Tuning an antibody against a TipAS antibiotic-recognition domain

This site poses a problem of mixed chemistry: leucines and aromatic rings lie among charged side chains and exposed backbone. A binder must cover the greasy parts without leaving polar groups buried and unpaired. The target is a TipAS antibiotic-recognition domain-containing protein from Mycobacteriaceae, and the binder is an antibody Fv.

Target sequence: MLRLLRDGVAADDPETFAVLDDDLALQRKLWSPDKASYIALAEALQEPSDLRSHYDAQDPRLAGYLREAMLAYANTRMQ

Starting antibody: VH: EVKLQESGAELVKPGASVKLSCKASGYTFTLYFMDWVKQRPGQGLEWIGNIFPLSGFINYNEKFKNKATLTVDTSSSTAYMQLSSLTSDDSAVYYCARLTFELGGELRPYIDFWGQGTSVTVSS VL: DIVMTQSQKFMSTSVGDRVSITCKASQNIDNELSWYQQKPGKSPKPLIYWASNRATGVPDRFTGSRSGTDFTLTISNVQSEDLADYFCEQTYTRPHTFGAGTKLELK

Folding the sequences together gives this model.
């Protein structure tokens, strides 16, 4: 995801969606995200947390970019 | 910072139900699964299941699916476990524990914090 | 269910020694193995996650290792405060399962 951000790839690009496909496959080992819960996760990642700090340390734009990608993904690929 | 505060000890009669609580603080409650674990004296630890507060998604150990009911109240950052139809085999210490995910390409869970435990004693 | 076997129920040692506590998984669990320390009357405390990563605040004398389905917790330079029960847990597949524990006793 970081590389795509730095290359100027749009958040709703098929390349971001391919990264999110892989991430969701891993998450499904633990739970079954639906559209509403994936959107809720995207918004929750914006709150101050160890996860937010992890993204901010890489690039201050990354958490916002990830949110936009996840929302676009949820609205086009998830029920 | 991260704190899991469990409810106090319970002395209950066989056949009753009890609802245990686990109040979380110091972190974003909705982003982490909450595990529940049983420990009887002289016996090991048993995983009861977990709940993802963001979605309410629950994983039960089949052994406990008719014994335990997991819920959350996200407004109070509190996880609950109700134990039903209590018997002497249910006498144990019950822990809540935060399950986290290691980020960095391998999303593999592990417990990084434990509550202090709640003792439940079922009088026979 | 995956069975986690800690074949040693008790181990006696002295301050300054090196001890190794073993845990064997009944099938492949990759590196999804954790170690916990539990002192008498206390809740478990995380020591190791992902077979070999130390949890925050855990001294360097605690190390974890893996060979296939055999996992080892090594305590070098054992201290008196290391008197505790040690448990492994797998989180590879549900239900998550624990070893029966190993009690470390100091002379």
């Amino acid at each position: 995801m970081l590389r795509l951000l730095r290359d100027g790839v749009a958040a709703d690009d098929p390349e971001t969606f391919a990264v999110l496909d892989d991430d969701l496959a891993l998450q499904r080992k633990l739970w079954s995200p639906d559209k509403a819960s994936y959107i809720a996760l995207a918004e929750a990642l914006q709150e101050p947390s160890d996860l937010r700090s992890h993204y901010d340390a890489q690039d201050p734009r990354l958490a916002g970019y990830l949110r936009e990608a996840m929302l676009a993904y949820a609205n086009t690929r998830m029920q | 910072e991260v704190k899991l505060q469990e409810s106090g000890a319970e002395l209950v009669k066989p056949g009753a139900s009890v609802k245990l609580s686990c109040k979380a603080s110091g972190y974003t409650f909705t982003l982490y699964f909450m595990d529940w674990v049983k420990q009887r004296p002289g016996q090991g630890l048993e995983w009861i299941g977990n709940i993802f507060p963001l979605s309410g998604f629950i994983n039960y150990n089949e052994k406990f699916k008719n014994k335990a009911t997991l819920t959350v109240d996200t407004s109070s950052s509190t996880a609950y476990m109700q134990l039903s139809s209590l018997t002497s085999d249910d006498s144990a210490v019950y822990y809540c524990a935060r399950l986290t995910f290691e980020l960095g390409g391998e999303l593999r869970p592990y417990i990084d914090f434990w509550g202090q435990g709640t003792s439940v004693t079922v009088s026979s | 269910d995956i069975v986690m076997t800690q074949s040693q129920k008790f181990m006696s040692t002295s301050v300054g020694d090196r001890v190794s506590i073993t845990c064997k998984a009944s099938q492949n669990i990759d590196n999804e193995l954790s170690w916990y320390q539990q002192k008498p009357g206390k809740s478990p405390k995380p020591l190791i996650y992902w077979a070999s990563n130390r949890a925050t605040g855990v001294p360097d004398r605690f190390t974890g290792s893996r060979s296939g389905t055999d996992f080892t917790l090594t305590i070098s330079n054992v201290q008196s405060e290391d008197l505790a029960d040690y448990f492994c847990e797998q989180t590879y597949t549900r239900p998550h399962t624990f070893g029966a524990g190993t009690k470390l006793e100091l002379k």

All structures and binding effects described here are computed rather than measured. Numbering runs sequentially along each chain, not by an antibody scheme. Antibody residues are labelled heavy or light, and unlabelled residues belong to the target. Each step mutates the parent sequence, meaning the best design so far.

1. Heavy T28D+F57M+L107M alters heavy Thr28, which hydrogen-bonds to the Pro48 backbone, heavy Phe57, which rests on Trp31 and Ser32, and heavy Leu107, which covers Leu26 and Gln27. The prediction classes this mutant as strongly affinity-reducing. Heavy Met107 keeps its partners, but heavy Asp28 loses the hydrogen bond and heavy Met57 loses Ser32. Either loss could contribute.

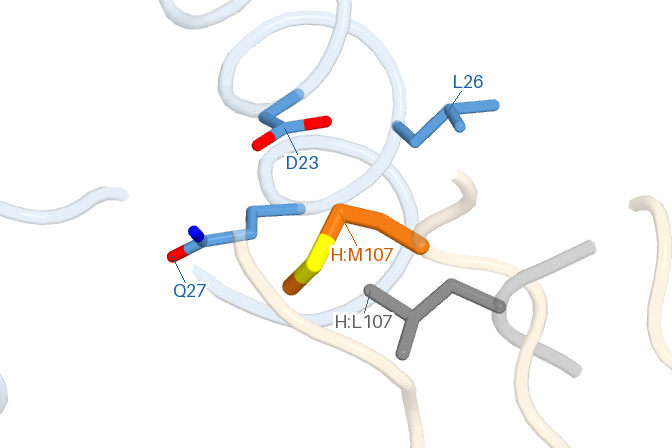
Heavy L107M near Asp23, Leu26 and Gln27, with the old side chain gray, the new one orange and target residues blue. Only one of the repeated predictions is pictured each time, with dashes for its possible hydrogen bonds; the description keeps to bonds found in a majority of the models.

2. Heavy L54R+P109A replaces heavy Leu54, which lies against Ala40 and Leu41, and heavy Pro109, which meets Leu30. The variant loses much of its predicted affinity. Heavy Arg54 trades Leu41 for Ala44, and heavy Ala109 only grazes Leu30. A charge on a nonpolar patch and thinner packing are both plausible costs.

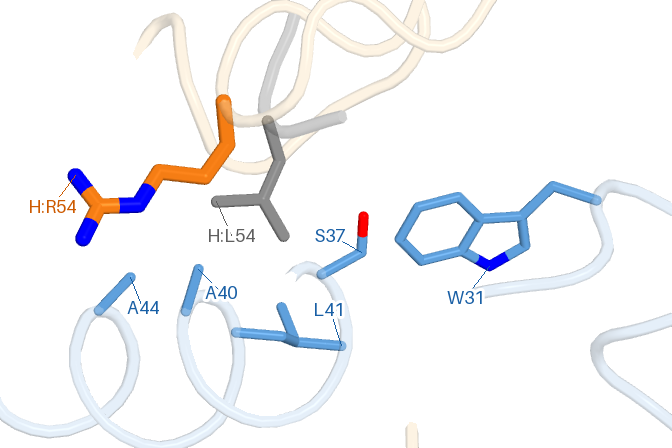
Heavy L54R beside Ala40, Leu41 and Ala44.

3. Heavy F33Y+S55V+L103W changes heavy Phe33, on Leu30 and Trp31, heavy Ser55, on Trp31, and heavy Leu103, on Leu51 and His54. Modelled binding falls below that of the parent sequence. Heavy Trp103 reaches Gln27, Trp31, Leu41 and Leu45, and heavy Val55 adds Ser37. Heavy Tyr33 hydrogen-bonds to the Leu30 backbone but leaves Trp31, a loss that may outweigh the added contacts.

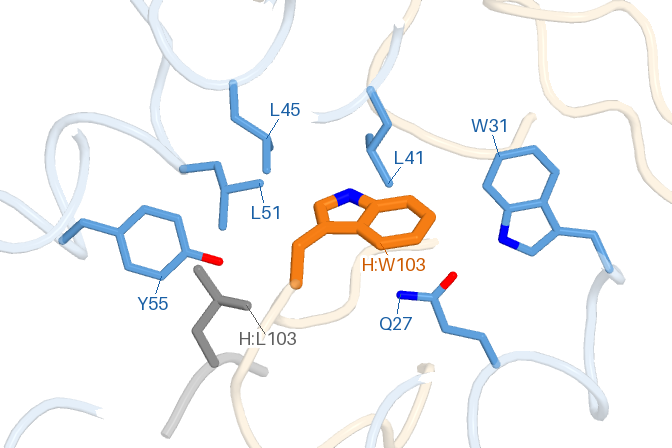
Heavy L103W among Gln27, Trp31, Leu41 and Leu45, with the old binder overlaid on the new pose.

4. Heavy Y32F+S55Y+G105R involves heavy Tyr32, which skims Asp50 and Leu51, heavy Ser55, against Trp31, and heavy Gly105, which has no lasting contact. Think of it as a large predicted downgrade. No reliable bound arrangement emerges, so contacts cannot explain the result, though enlarging two small residues may cause crowding.

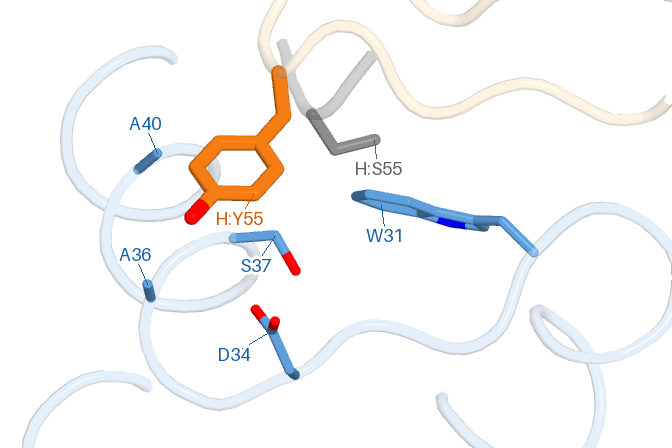
Heavy S55Y near Trp31, Ser37 and Ala40.

5. Heavy L54F+L103N with light R94W changes heavy Leu54, on Ala40 and Leu41, heavy Leu103, on Leu51 and His54, and light Arg94, which brushes Lys29 and Leu30. The prediction is an affinity loss. Heavy Phe54 adds Trp31, light Trp94 meets Leu30 and bonds to the Lys29 backbone, and heavy Asn103 swaps its packing for a hydrogen bond to Gln27. That lost packing might matter, but no mutation is isolated.

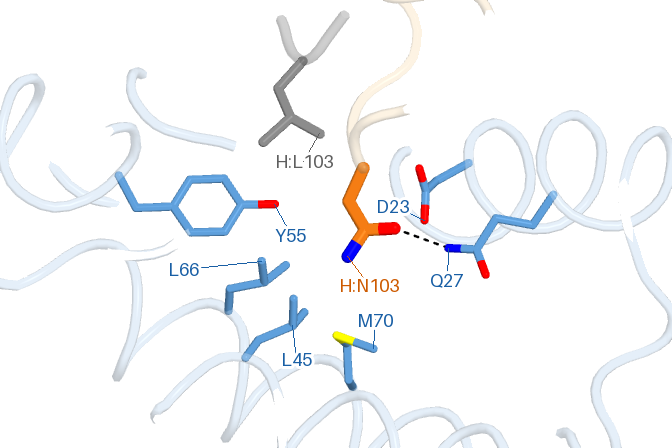
Heavy L103N near Gln27, Leu45 and Tyr55, with the old binder overlaid on the new pose.

6. Heavy L31A+L103E replaces heavy Leu31, against Ala44 and Leu45, and heavy Leu103, against Leu51 and His54. With these mutations, engagement is expected to be severely impaired. The model cannot place the antibody with confidence. Removing both leucines and putting a carboxylate near nonpolar surface is a possible cause.

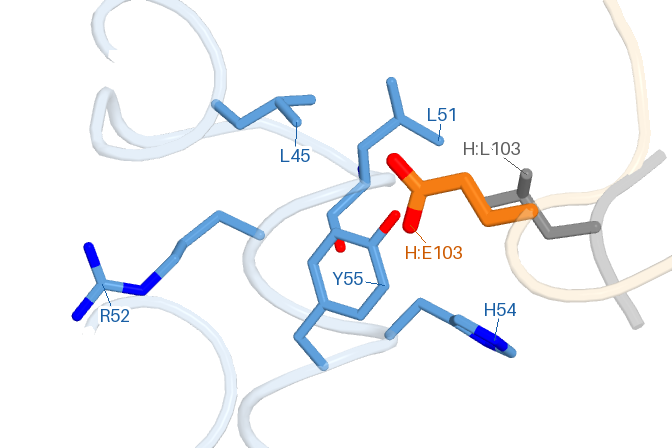
Heavy L103E near Leu45, Leu51 and His54, with the variant overlaid on the earlier pose.

7. Heavy N59R+L103Y changes heavy Asn59, which hydrogen-bonds to the Leu30 backbone, and heavy Leu103, still on Leu51 and His54. The computed classification is affinity-neutral, so the parent sequence stays. Heavy Arg59 finds no stable partner, while heavy Tyr103 spreads over Gln27, Leu41, Leu45 and Leu51, its backbone bonding to Tyr55. Gains and losses may cancel.

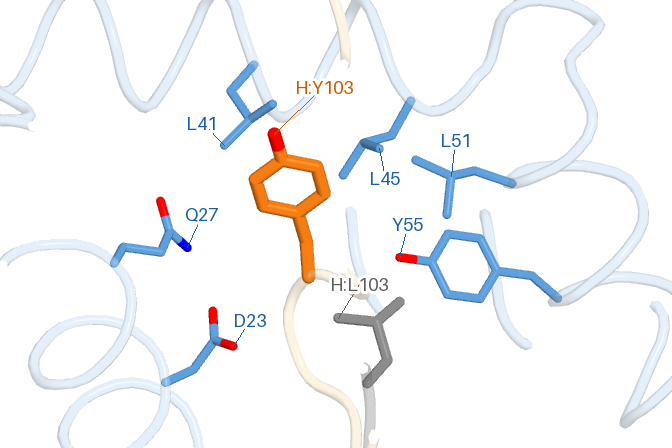
Heavy L103Y among Gln27, Leu41, Leu45 and Tyr55, with the old binder overlaid on the new pose.

8. Heavy L31I+L54S alters heavy Leu31 and heavy Leu54, which together cover Ala40, Leu41, Ala44 and Leu45. The variant suffers a large drop in predicted affinity, and its placement is uncertain. Serine may be too small and polar for this helix face, although the branched isoleucine could also fit poorly.

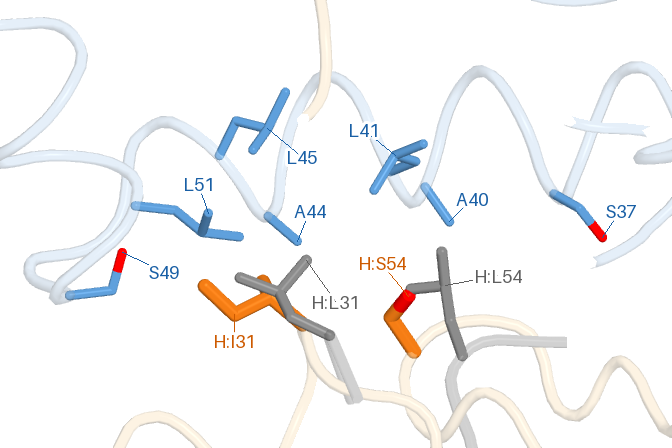
Heavy L31I+L54S beside Ala40, Leu41, Ala44 and Leu45.

9. Heavy L54K+F57K puts lysines in place of heavy Leu54, on Ala40 and Leu41, and heavy Phe57, on Trp31 and Ser32. Computed binding is far weaker than for the parent sequence, and no dependable complex appears. Charged amines are costly to strip of water, which probably makes them poor cover for this patch.

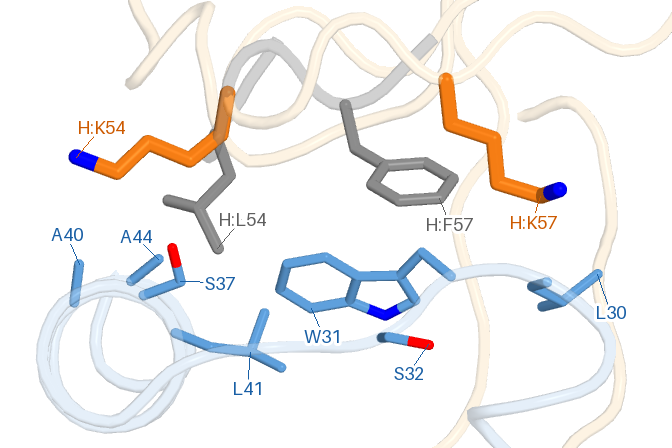
Heavy L54K+F57K near Trp31, Ser32, Ala40 and Leu41.

10. Heavy L54F+F57W enlarges the same pair, heavy Leu54 on Ala40 and Leu41 and heavy Phe57 on Trp31 and Ser32. This is a predicted upgrade, and it becomes the parent sequence. Both residues keep their partners, while heavy Phe54 adds Trp31 and heavy Trp57 hydrogen-bonds to the Leu30 backbone. Fuller aromatic cover of Trp31 is a likely reason, though heavy Phe54 also features in the loss at step 5.

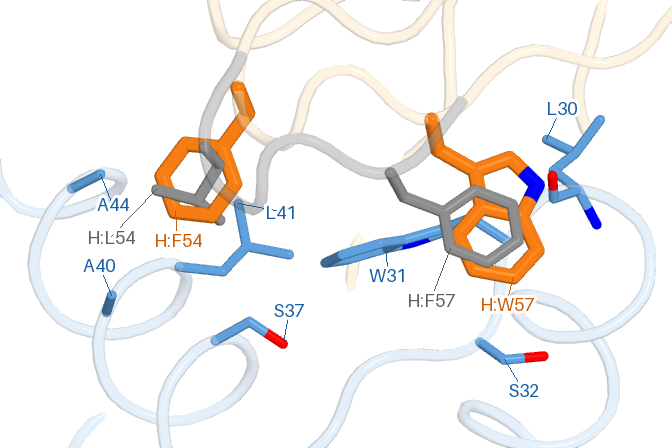
Heavy L54F+F57W around Leu30, Trp31, Ala40 and Leu41.

11. Heavy F33M+L103N replaces heavy Phe33, on Leu30 and Trp31, and heavy Leu103, which now sits among Gln27, Leu41, Leu45 and Met70. Predicted affinity is about level, and neither mutation is kept. Heavy Met33 holds only Leu30, and heavy Asn103 disengages. Light Trp50 newly touching Leu26 may compensate. Evidently the model can tolerate losing these contacts in some settings.

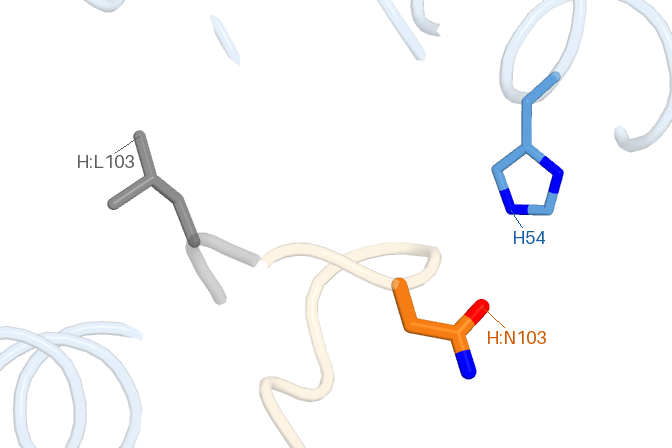
Heavy L103N near His54, with the old binder overlaid on the new pose.

12. Heavy F33Y+P109L changes heavy Phe33 and heavy Pro109, which both touch Leu30, the former also meeting Trp31. The pair is expected to impair engagement greatly. Both new residues keep those partners, and although heavy Leu99 leaves Leu30, the contacts explain little. A buried hydroxyl or an altered loop shape could be responsible.

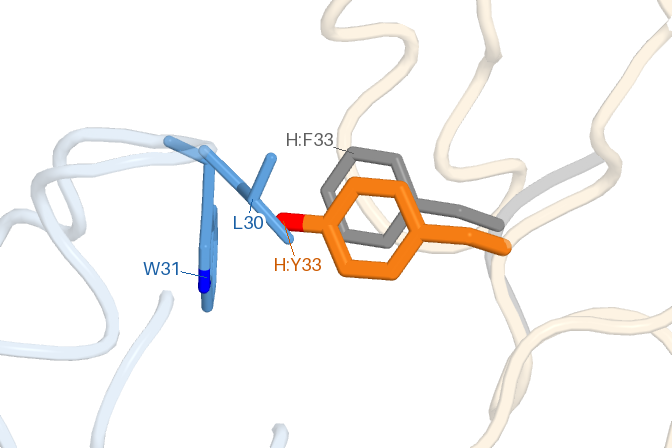
Heavy F33Y beside Leu30 and Trp31.

13. Heavy E102F+L103F+G104V rewrites part of CDR-H3. Heavy Glu102 touches His54 and Tyr55, heavy Leu103 lies among Gln27, Leu41, Leu45 and Met70, and the heavy Gly104 backbone bonds to Asp23. The mutant is classed as affinity-enhancing in the prediction, and all three mutations carry forward. Heavy Phe102 rests on His54, and heavy Phe103 on Gln27 and Leu45. Heavy Val104 keeps the backbone bond and adds Met1, Leu20, Asp23 and Leu66, plausibly filling space that glycine leaves empty, though its share is untested.

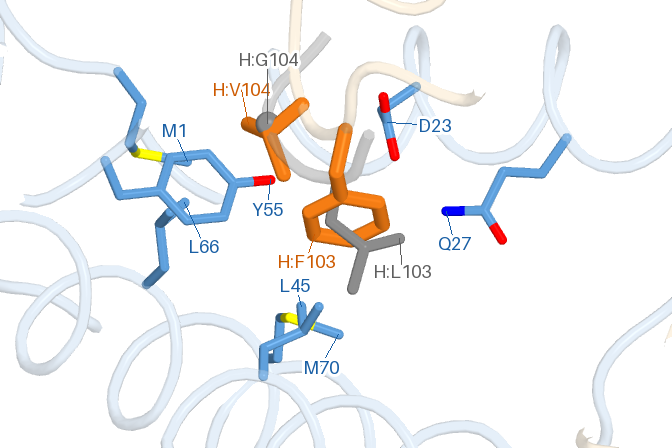
Heavy L103F+G104V among Met1, Asp23, Gln27, Leu45 and Leu66.

14. Heavy L107Y with light E32Q changes heavy Leu107, on Leu26 and Gln27, and light Glu32, which forms a salt bridge with Lys29. The variant roughly keeps its predicted affinity and is not adopted. Heavy Tyr107 holds the same partners, while light Gln32 scarcely reaches Lys29. The salt bridge may be worth little, or the tyrosine may offset its loss.

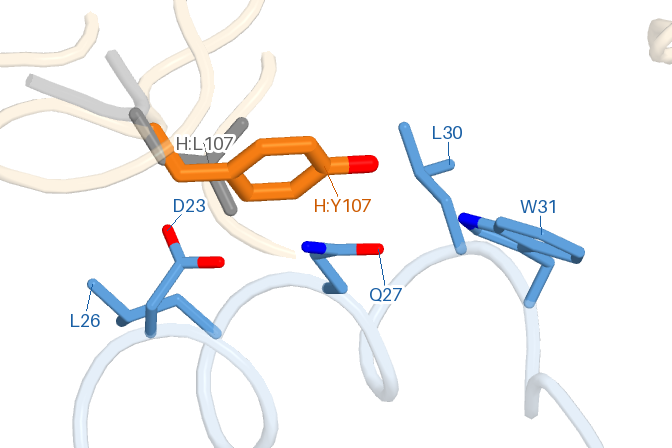
Heavy L107Y beside Leu26 and Gln27.

15. Heavy W57F+F103L restores two starting residues. Heavy Trp57 covers Trp31 and Ser32 and bonds to the Leu30 backbone, while heavy Phe103 meets Gln27 and Leu45. Modelled binding is on a par with the parent sequence, which stays. Heavy Phe57 packs against Leu30 instead of bonding to it, and heavy Leu103 keeps Leu45. This suggests that the earlier gains owe more to the accompanying mutations at heavy 54, 102 and 104.

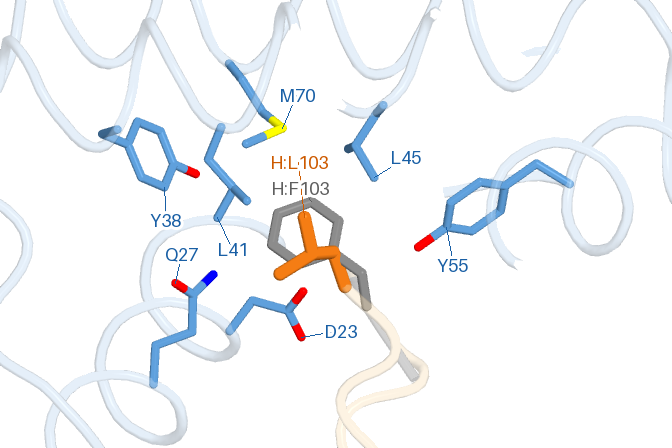
Heavy F103L near Gln27, Leu45 and Tyr55.

16. Heavy F33Y+F103Y with light R94G alters heavy Phe33, on Leu30 and Trp31, heavy Phe103, on Gln27 and Leu45, and light Arg94, now bonded to the Lys29 backbone. Read this as a large predicted downgrade. Heavy Tyr33 loses Trp31, heavy Tyr103 touches only Leu51, and light Gly94 lets go. Every variant with heavy F33Y fares worse, making that hydroxyl suspect, although it is never tested alone.

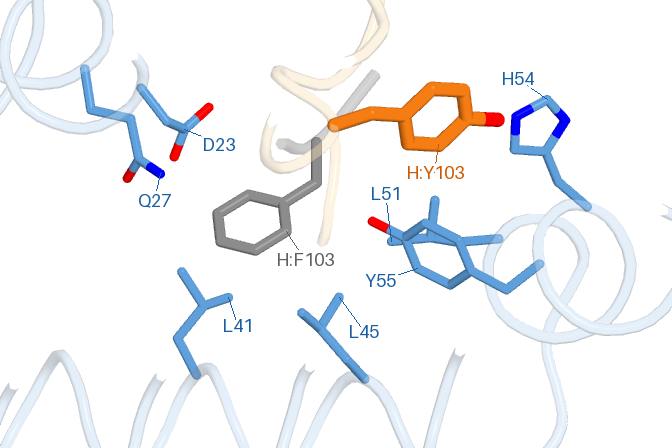
Heavy F103Y near Gln27, Leu45, Leu51 and Tyr55.

17. Heavy L31D+P109V replaces two residues that now make only glancing contact, heavy Leu31 with Leu41, Ala44 and Ser49, and heavy Pro109 with Leu30. The prediction is an affinity gain, giving a new parent sequence. Heavy Asp31 hydrogen-bonds to the backbone of Asp50 and Leu51, and heavy Thr28 also engages Asp50. These bonds may outweigh the repulsion between the neighbouring aspartates. Heavy Val109 settles against Leu30 and may share the credit.

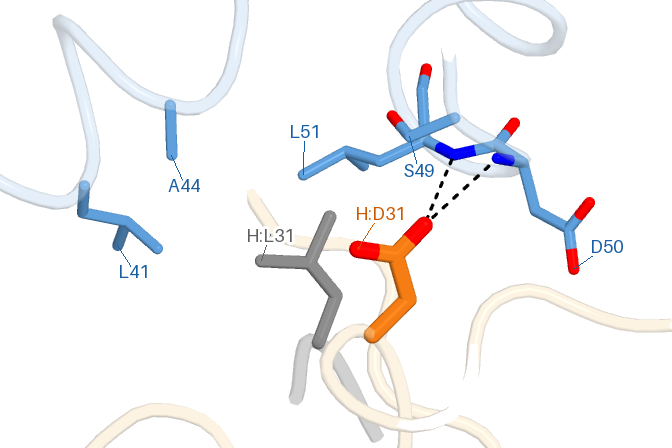
Heavy L31D beside Ser49, Asp50 and Leu51.

18. Heavy F54Y+F102Y adds hydroxyls to heavy Phe54, on Trp31, Ala40, Leu41 and Ala44, and heavy Phe102, on Leu51 and His54. Engagement is expected to be sharply impaired. Heavy Tyr102 keeps its partners, while heavy Tyr54 bonds to the backbone of Ala40 and Leu41 but loses its packing on both alanines. The new bonds may not repay the cost of burying a hydroxyl.

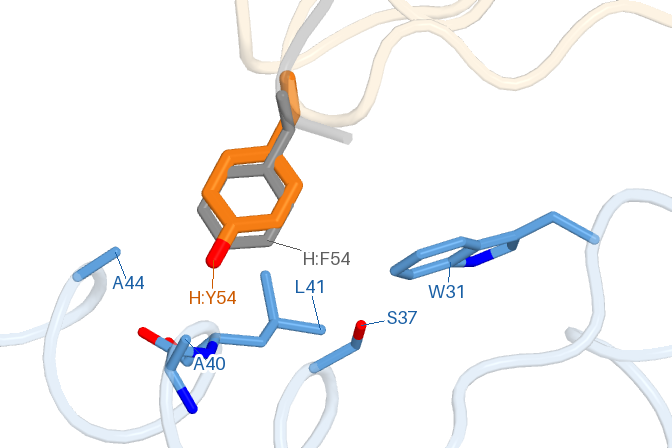
Heavy F54Y beside Trp31, Ala40, Leu41 and Ala44.

The best design is that of step 17, carrying heavy L31D+L54F+F57W+E102F+L103F+G104V+P109V and an unchanged light chain. It is predicted to bind far better than the starting antibody, with a confidently modelled interface.

Final antibody: VH: EVKLQESGAELVKPGASVKLSCKASGYTFTDYFMDWVKQRPGQGLEWIGNIFPFSGWINYNEKFKNKATLTVDTSSSTAYMQLSSLTSDDSAVYYCARLTFFFVGELRVYIDFWGQGTSVTVSS VL: DIVMTQSQKFMSTSVGDRVSITCKASQNIDNELSWYQQKPGKSPKPLIYWASNRATGVPDRFTGSRSGTDFTLTISNVQSEDLADYFCEQTYTRPHTFGAGTKLELK

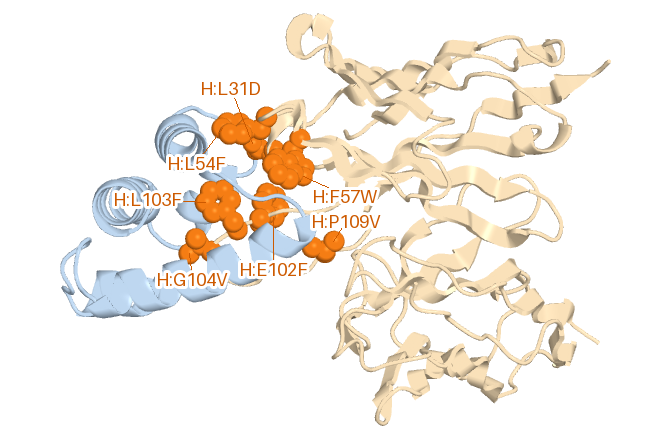
The final complex, with the target pale blue, the binder pale orange and side chains that differ from the start as orange spheres.

The predictions favor a mainly hydrophobic grip by the heavy chain. Leu30 and Trp31 are covered by aromatic rings at heavy 33, 52, 54, 57 and 101, helped by heavy Leu99 and heavy Val109. Phenylalanine suits heavy 54, where it also reaches Ala40, Leu41 and Ala44, and heavy 57 accepts tryptophan or phenylalanine. In CDR-H3, the favored combination is phenylalanine at heavy 102 against Leu51 and His54, phenylalanine or leucine at heavy 103, and valine at heavy 104 toward Met1 and Leu66.

The favored polar contacts mostly involve backbone: heavy Thr28 and heavy Asp31 at the Asp50 loop, heavy Asn59 at Leu30, and light Arg94 at Lys29. The predictions argue against charged or small polar residues at heavy 54, lysine or methionine at heavy 57, and tyrosine at heavy 33, 54 or 102. All of these preferences come from combined mutations, so each remains an inference.